Improving a nanobody against an MmcQ/YjbR family DNA-binding protein from Lactococcus

Target, an MmcQ/YjbR family protein that may be shown here as a single domain: MEKQELIDFCLSLGPTYVDYPFKKNDGSTDTTVVRHLKNKKIFALISERPKDKKDPLKEEVDLIIALKQKPELSEELRENFKAIEPAWHVNKTHWNDVYINSDMEDESIQKLISQSYELIRPKK
Starting nanobody, numbered sequentially along the chain: QVQLQESGGGLVQAGGSLRLSCAASGRSISLYTMGWFRQAPGKEREFVAAVSWNDGSTYYADSVKGRFTISRDNAKNTVFLQMNSLKPEDTAVYYCAGDFLLDLSPDPRAYKYWGKGTQVTVSS

Co-folded model of the target and the binder:
Amino acid sequence: MEKQELIDFCLSLGPTYVDYPFKKNDGSTDTTVVRHLKNKKIFALISERPKDKKDPLKEEVDLIIALKQKPELSEELRENFKAIEPAWHVNKTHWNDVYINSDMEDESIQKLISQSYELIRPKK
Amino acid sequence: QVQLQESGGGLVQAGGSLRLSCAASGRSISLYTMGWFRQAPGKEREFVAAVSWNDGSTYYADSVKGRFTISRDNAKNTVFLQMNSLKPEDTAVYYCAGDFLLDLSPDPRAYKYWGKGTQVTVSS
Repeated sequence: MEKQELIDFCLSLGPTYVDYPFKKNDGSTDTTVVRHLKNKKIFALISERPKDKKDPLKEEVDLIIALKQKPELSEELRENFKAIEPAWHVNKTHWNDVYINSDMEDESIQKLISQSYELIRPKK
Repeated sequence: QVQLQESGGGLVQAGGSLRLSCAASGRSISLYTMGWFRQAPGKEREFVAAVSWNDGSTYYADSVKGRFTISRDNAKNTVFLQMNSLKPEDTAVYYCAGDFLLDLSPDPRAYKYWGKGTQVTVSS
């Protein structure tokens, strides 16, 4: 799954929009956030992470989506998939980084995106 | 990648019992909804039973309710179908199926992973 396909899937879940709140000094590409329209809360953060931090000019990047899960599910996901790690920039107990091109299938990742969307939805 | 292998089928007299097993390999099924389906010659594959990934809740086809019990043992990565009070109409190939984070569903198209099946024959 490519970055634009991932963004498009996030936007297809309902009234949502993309935003770029994290302008970085380091020259990295923007982190794309996807928000619920109504409450403006982030349910997905999409970024590219260099595979080799020592050589950031290489084209080799990992495509990553940070998603919220229920705390009990979050830990079990990490135990079951190499693709899933605690998120770098958000609360680790409730958010994971999901590596797109690893051991998790695209359809399974889409289910996790949908769950993050629903968890953050205003008034359940 | 999940591989499913059924066992425990065979020939049994009407009124008898059988216990089917479905051994999963390749990945833990703890986050998978698992189900049993069956197919008699010349008929469409029909739903038998399913057990949810999240809370262990179960759902049964009306034709087997009260006679069959689905269960899972996540430590053994195995799903079971206890079949009691068997009838000739239960004669079929029985298939184990599963999918990641699936809501309970009687629709075979909702399940991604399938075993090769085990034959159950109930004689009068």

Everything said here about structure and binding comes from computation; none of it was measured. The site on the target combines helical residues (E72, L73, E76, L77, E79 and N80, then E107, S108, K111, L112 and Q115) with loop residues K70, F81, D103, M104 and E105. It is a greasy patch, built largely from L73, L77, F81 and L112, with a mostly acidic rim. In the starting model, F100 in the nanobody's CDR3 sat on L77, F81, S108 and L112, and its backbone hydrogen-bonded to K111. CDR3 also supplied D99, salt-bridged to K111, and K112 and Y113, both bonded to E105. From CDR1, R27 reached N80, F81 and D103, S30 hydrogen-bonded to E76, and L31 covered L73, E76 and L77. W53 in CDR2 rested on L73.

The first candidate carried S28K in CDR1 and K112R in CDR3. With this pair, the binder was predicted to grip the target better, and it became the best design so far. S28 had made only slight contact with the target's N80, whereas K28 formed a backbone hydrogen bond to it. K112 had paired with E105 alone; R112 paired with E105 and E107 and hydrogen-bonded to S108, despite lying near the like-charged K111. Extra positive charge probably suits this acidic rim, but the pair can't be split into separate contributions.

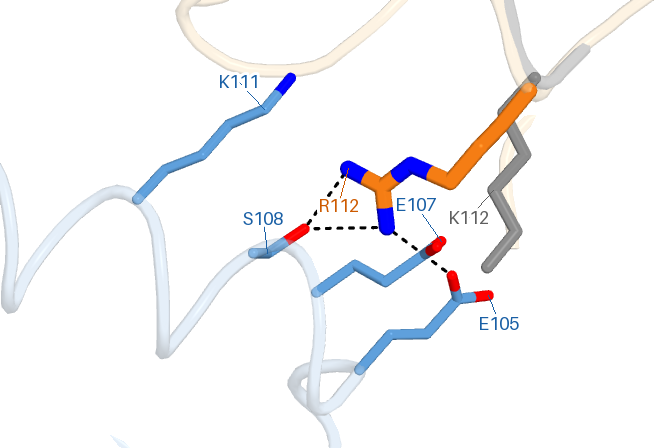
Close-up of K112R with the target's E105, E107, S108 and K111, showing the old side chain in gray, the new one in orange and the target's residues in blue. Here and below, any dashes link polar atoms that lie close in one sampled model; the description keeps to bonds found in a majority of the models.

Next came F100S, at the center of the CDR3 contact. Owing to this mutation, the complex was predicted to weaken greatly, so F100 stayed. The phenylalanine had covered L77, F81, S108 and L112; with serine, the model gave no dependable placement of the binder. A small polar side chain probably cannot fill the greasy space a phenyl ring occupies.

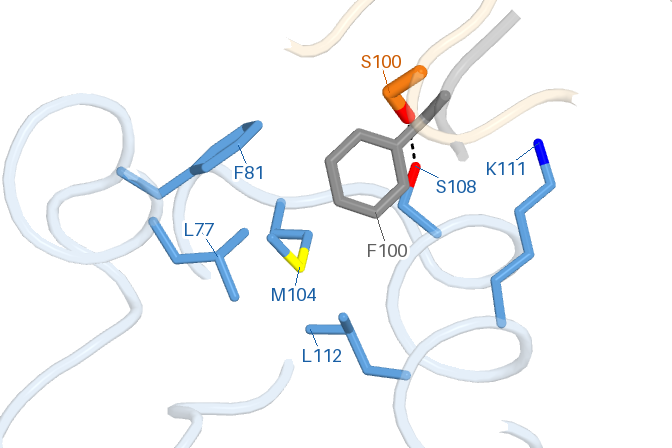
Close-up of F100S with the target's L77, F81, M104, S108, K111 and L112.

F100N tested a larger polar group at the same position. Think of it as a steep predicted downgrade to binding; the best design so far was unchanged. Again the contacts of F100 with L77, F81, S108 and L112 gave way to a model without a trustworthy pose. Asparagine has more bulk than serine, but its amide is still polar, a likely mismatch for the leucines and phenylalanine around it.

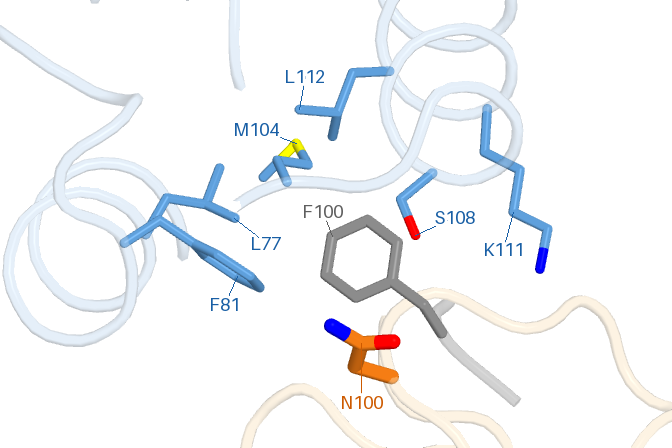
Close-up of F100N with the target's L77, F81, M104, S108, K111 and L112.

The following candidate combined I29L and L31P in CDR1, S52G in CDR2 and R109K in CDR3. The affinity call was up: binding was predicted to improve, and all four mutations were carried forward. Oddly, L31 had covered L73, E76 and L77, while P31 only grazed L73 and N80. Positions 29, 52 and 109 had no steady contact with the target before or after. The one visible gain was the binder's L101 settling on L73. The contacts don't explain the improvement, and no single mutation can claim it.

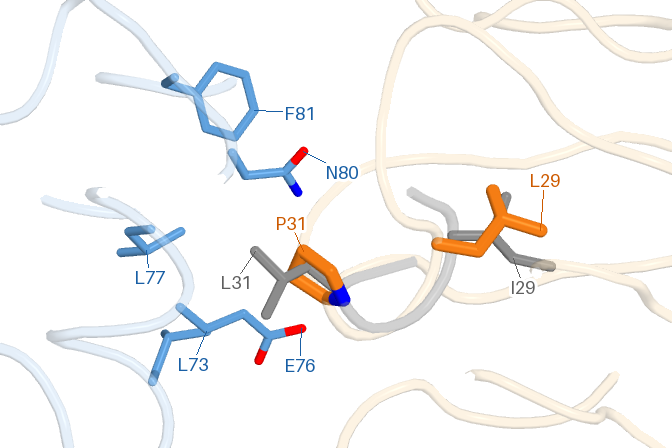
Close-up of L31P and I29L with the target's L73, E76, L77, N80 and F81.

R27K, P31L, L102F and Y113F were then tried together. With these four, the binder was predicted to grip the target far worse, and none was kept. R27 had hydrogen-bonded through its side chain to the backbones of N80 and D103, paired with D103's charge and covered F81. Y113 had hydrogen-bonded to E105, which phenylalanine cannot do through its side chain. P31 and L102 had made only slight contacts. The new model offered no reliable pose, so the blame can't be divided.

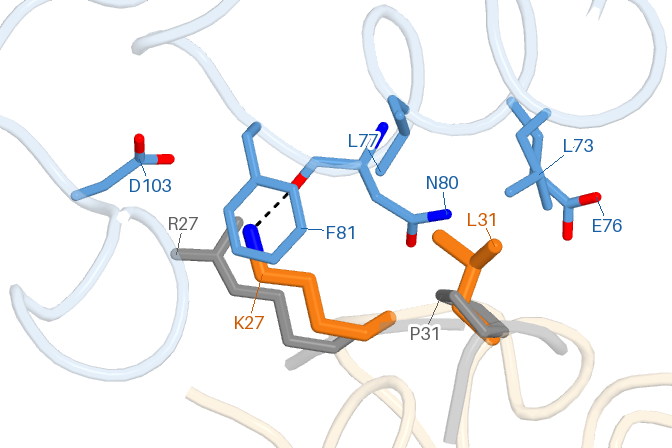
Close-up of R27K and P31L with the target's L73, E76, L77, N80, F81 and D103.

R112W replaced the CDR3 arginine with a large aromatic. Owing to this mutation, the complex was predicted to weaken greatly, and R112 was retained. The arginine had paired with E105 and E107 and hydrogen-bonded to S108; the tryptophan model had no convincing placement. The likely reason is lost charge: tryptophan is bulky but neutral, and it faces two glutamates here.

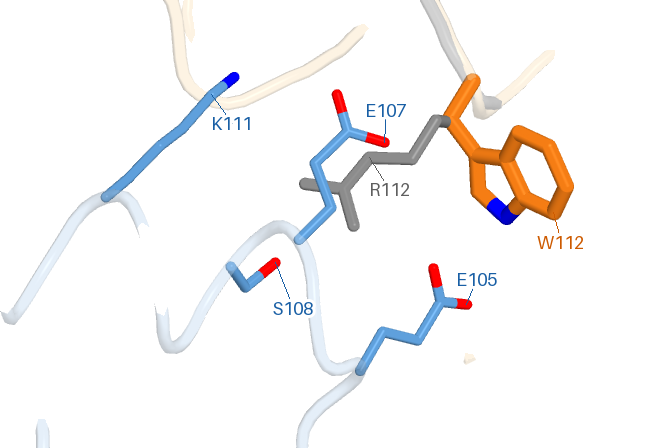
Close-up of R112W, laid onto the earlier design's pose, with the target's E105, E107, S108 and K111.

R27E and R112S came as a pair. Think of them together as a severe predicted downgrade to binding; the best design so far stood. R27 had bridged to D103 and R112 to E105 and E107, and no dependable pose survived the change. Glutamate at 27 would place negative charge near D103, and serine at 112 removes a positive one. Both plausibly hurt, though this candidate doesn't separate them.

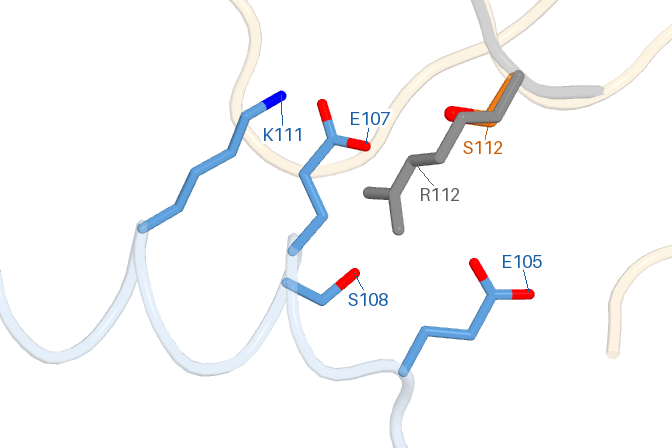
Close-up of R112S, laid onto the earlier design's pose, with the target's E105, E107, S108 and K111.

Y32N changed a CDR1 tyrosine that made only slight contact with N80 and F81. The affinity call was sharply down, again a prediction, and Y32 was kept. The model with asparagine gave no steady pose. So large a drop is more than those faint contacts account for. The tyrosine may help hold the binder's own loops in shape, but that is a guess.

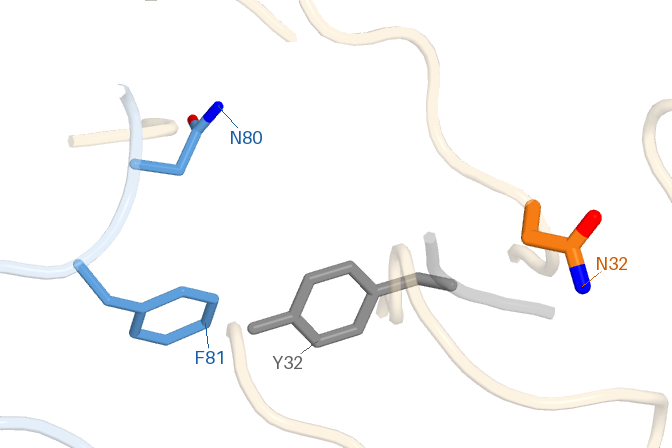
Close-up of Y32N with the target's N80 and F81.

F100I kept position 100 greasy but removed the ring. With it, the binder was predicted to grip the target far worse, and F100 stayed in place. The phenylalanine's contacts with L77, F81, S108 and L112 were replaced by an uncertain pose. Because isoleucine is hydrophobic, greasiness alone seems insufficient; the flat aromatic shape probably matters too.

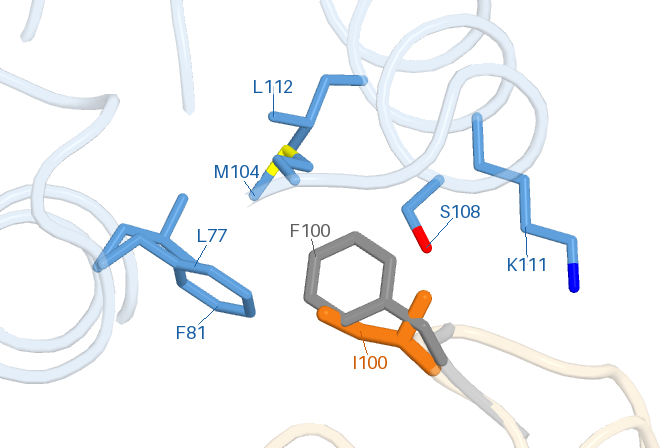
Close-up of F100I, laid onto the earlier design's pose, with the target's L77, F81, M104, S108, K111 and L112.

K28S, P31L, G52S and R112K were introduced together. Owing to the set, the complex was predicted to weaken greatly, and all four were dropped. K28 had by now also paired with E79, and serine lost both that and the backbone bond to N80. L31 regained L73, E76 and L77, while position 52 remained out of contact. K112 still paired with E105 and E107 but lost the hydrogen bond to S108, and L101 came away from K111. Recovered leucine contacts evidently didn't compensate, though the contributions remain tangled.

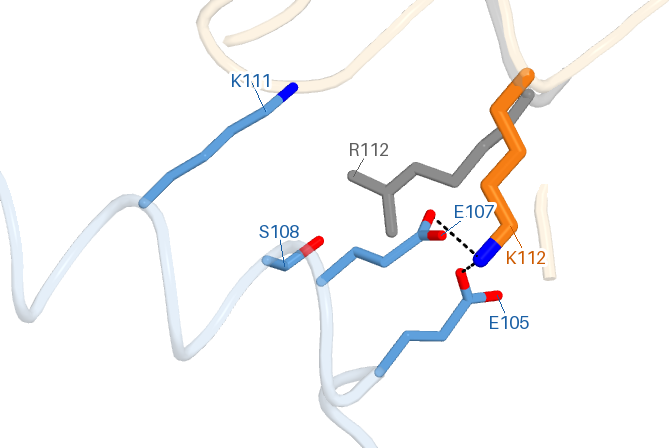
Close-up of R112K with the target's E105, E107, S108 and K111.

P31G, Y32D, R112K and Y113F formed the next set. Think of it as a large predicted downgrade to binding, with nothing carried forward. The binder shifted on the target. R27 lost its bonds to N80 and D103, Y32 and Y113 lost their contacts, and G31 merely brushed L73. K112 kept both glutamate pairings, and S30 gained a hydrogen bond to N80. Losing R27's anchor is a likely contributor, but any of the four mutations could have caused the shift.

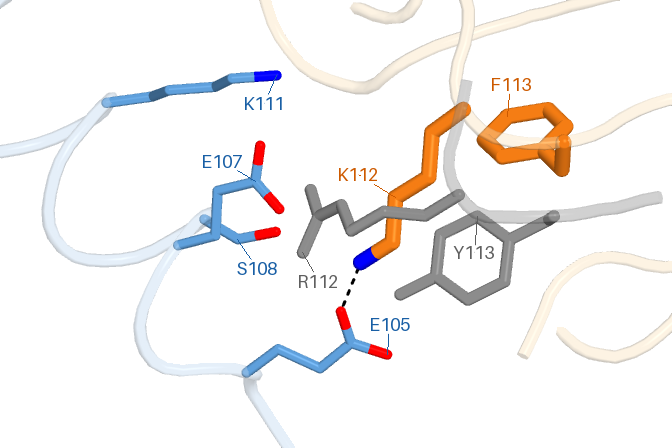
Close-up of R112K and Y113F with the target's E105, E107, S108 and K111.

Y32H and L101R were paired next. The affinity call was strongly down by prediction, and both were rejected. L101 in CDR3 had rested on L73, K111 and L112, while Y32 had lightly touched N80 and F81; the new model gave no credible pose. An arginine at 101 would bring positive charge toward K111 and away from greasy company, a probable handicap, although Y32H may share the blame.

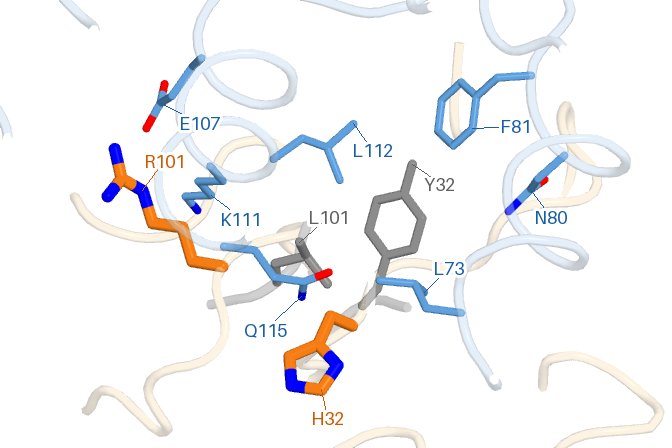
Close-up of L101R and Y32H, laid onto the earlier design's pose, with the target's L73, N80, F81, E107, K111, L112 and Q115.

P31H and R112L followed. With both, the binder was predicted to grip the target far worse, and the best design so far held. H31 actually gained contacts, covering L73 and E76 and hydrogen-bonding to E76. L112, however, only rested against E105, giving up the arginine's salt bridges and its bond to S108. F100 also moved off F81 and onto L73. The missing charge at 112 is a reasonable suspect, but the two mutations were not tested apart.

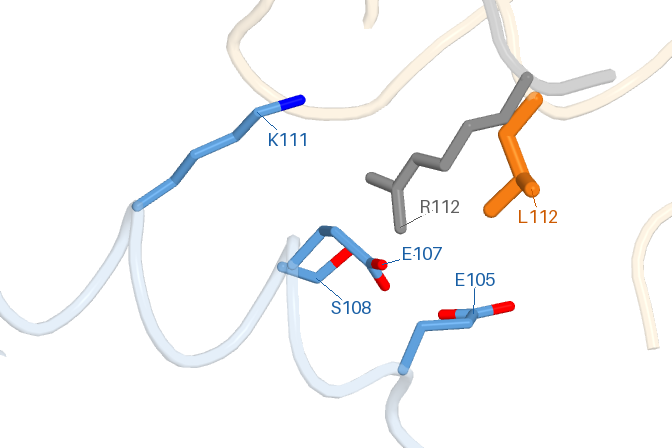
Close-up of R112L with the target's E105, E107, S108 and K111.

S30R was a single mutation in CDR1. Owing to it, the complex was predicted to strengthen, and R30 joined the best design so far. S30 had hydrogen-bonded to E76; R30 instead lay against that same glutamate, with no salt bridge listed. A long, positively charged side chain probably suits this acidic stretch better than a short neutral one.

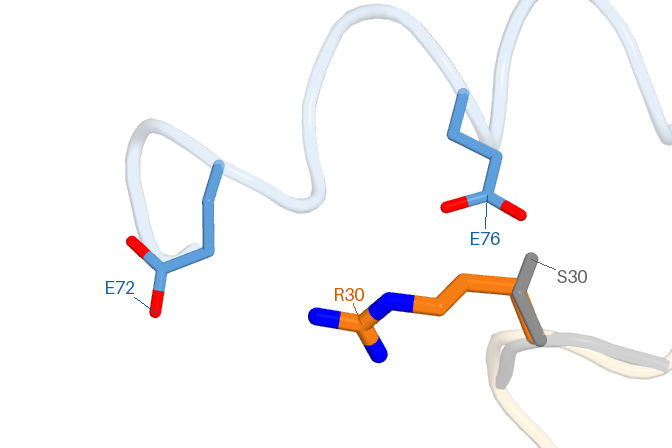
Close-up of S30R with the target's E72 and E76.

R30Y, L102F, R112Y and Y113F were then combined. Think of the group as a steep predicted downgrade to binding; none was adopted. R30 had lain against E76, R112 had paired with E105 and E107, and Y113 had hydrogen-bonded to E105, while L102 only skimmed K111. No firm pose emerged. The set removes two positive charges from beside acidic residues, a likely cost, but the individual effects stay hidden.

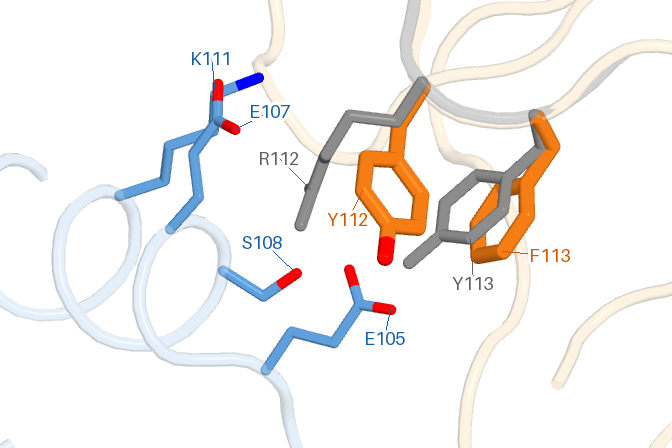
Close-up of R112Y and Y113F, laid onto the earlier design's pose, with the target's E105, E107, S108 and K111.

R27D reversed the charge at position 27 on its own. The affinity call was far down, as a prediction, and R27 was kept. The arginine had held the backbones of N80 and D103, paired with D103 and covered F81; with aspartate, the pose was no longer dependable. Aspartate is short and would probably be repelled by D103.

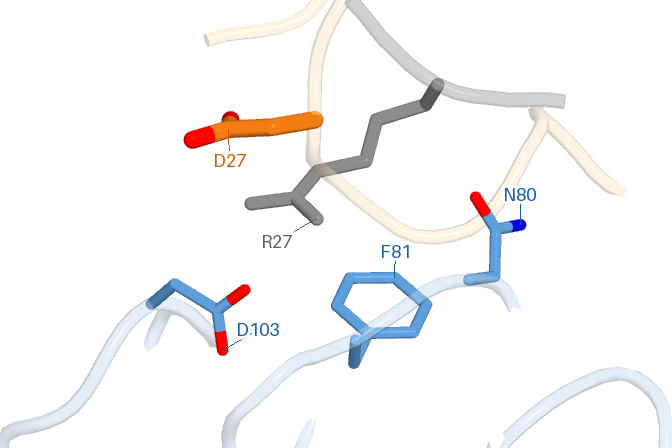
Close-up of R27D, laid onto the earlier design's pose, with the target's N80, F81 and D103.

R112K was now tested alone. With it, the binder was predicted to grip the target worse, though not drastically, and R112 remained. Lysine kept the salt bridges to E105 and E107 but lost the hydrogen bond to S108 and the packing on E107. Positive charge therefore seems to be only part of the job; arginine's larger, flatter head group probably does the rest.

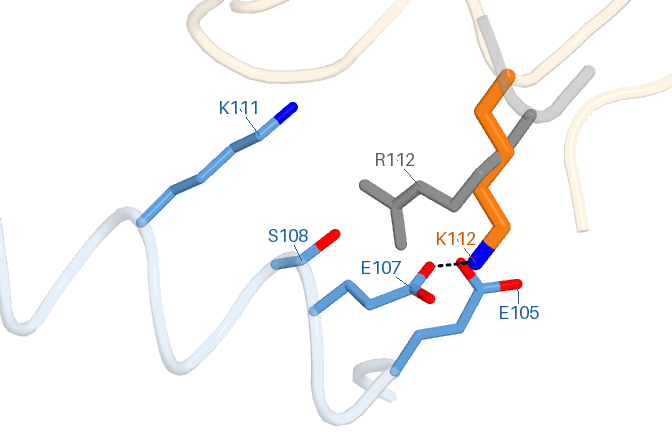
Close-up of R112K with the target's E105, E107, S108 and K111.

F100Y kept the ring and added a hydroxyl. Owing to this mutation, the complex was predicted to weaken greatly, and F100 stayed. The phenylalanine's contacts with L77, F81, S108 and L112 gave way to a model with no settled pose. The extra polar group is probably unwelcome in such greasy surroundings.

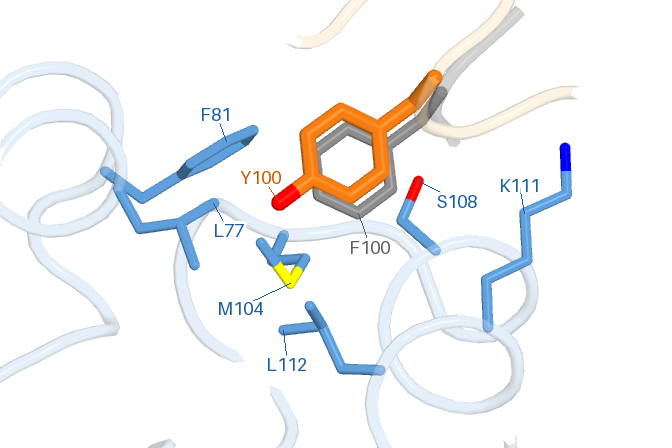
Close-up of F100Y with the target's L77, F81, M104, S108, K111 and L112.

The best design overall was therefore the one completed by S30R, carrying S28K, I29L, S30R, L31P, S52G, R109K and K112R. It was predicted to bind far better than the starting nanobody, with moderate confidence in its modelled interface.

Final nanobody: QVQLQESGGGLVQAGGSLRLSCAASGRKLRPYTMGWFRQAPGKEREFVAAVGWNDGSTYYADSVKGRFTISRDNAKNTVFLQMNSLKPEDTAVYYCAGDFLLDLSPDPKAYRYWGKGTQVTVSS

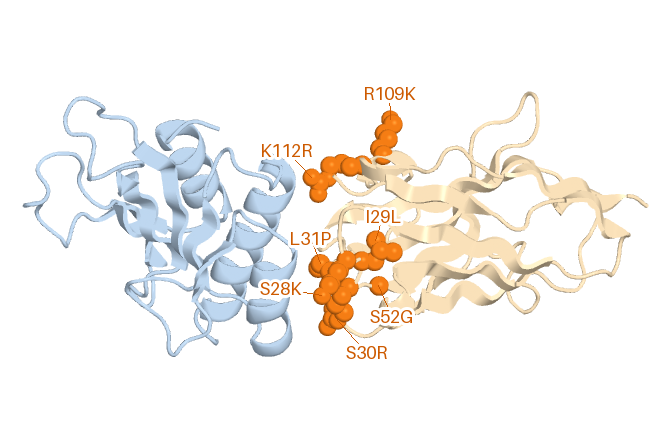
The whole final complex, with the target in pale blue, the binder in pale orange and the side chains that differ from the start as orange spheres.

For this target, the predictions favor a greasy center framed by positive charge. Position 100 wants phenylalanine: serine, asparagine, isoleucine and tyrosine each failed there alone, so avoid polar groups and ringless replacements alike. Position 112 wants arginine, which faces E105 and E107; lysine alone was a milder step down, and tryptophan alone a large one. Position 27 also wants arginine, for N80, F81 and D103, and an acidic residue there should be avoided. Position 30 favors arginine beside E76. Y32 is worth keeping even though its contacts don't show why.

Other lessons are less certain. Lysine at 28 fits the acidic rim near E79, but it was never tested alone. L101 and Y113 make sensible contacts, with L73, K111 and L112 and with E105 respectively, yet their replacements always came alongside other mutations. Proline at 31 belongs to the best design, but its own effect is unknown. More contact at that position did not rescue the candidates that had it, a reminder that adding contacts is no guarantee of better predicted binding.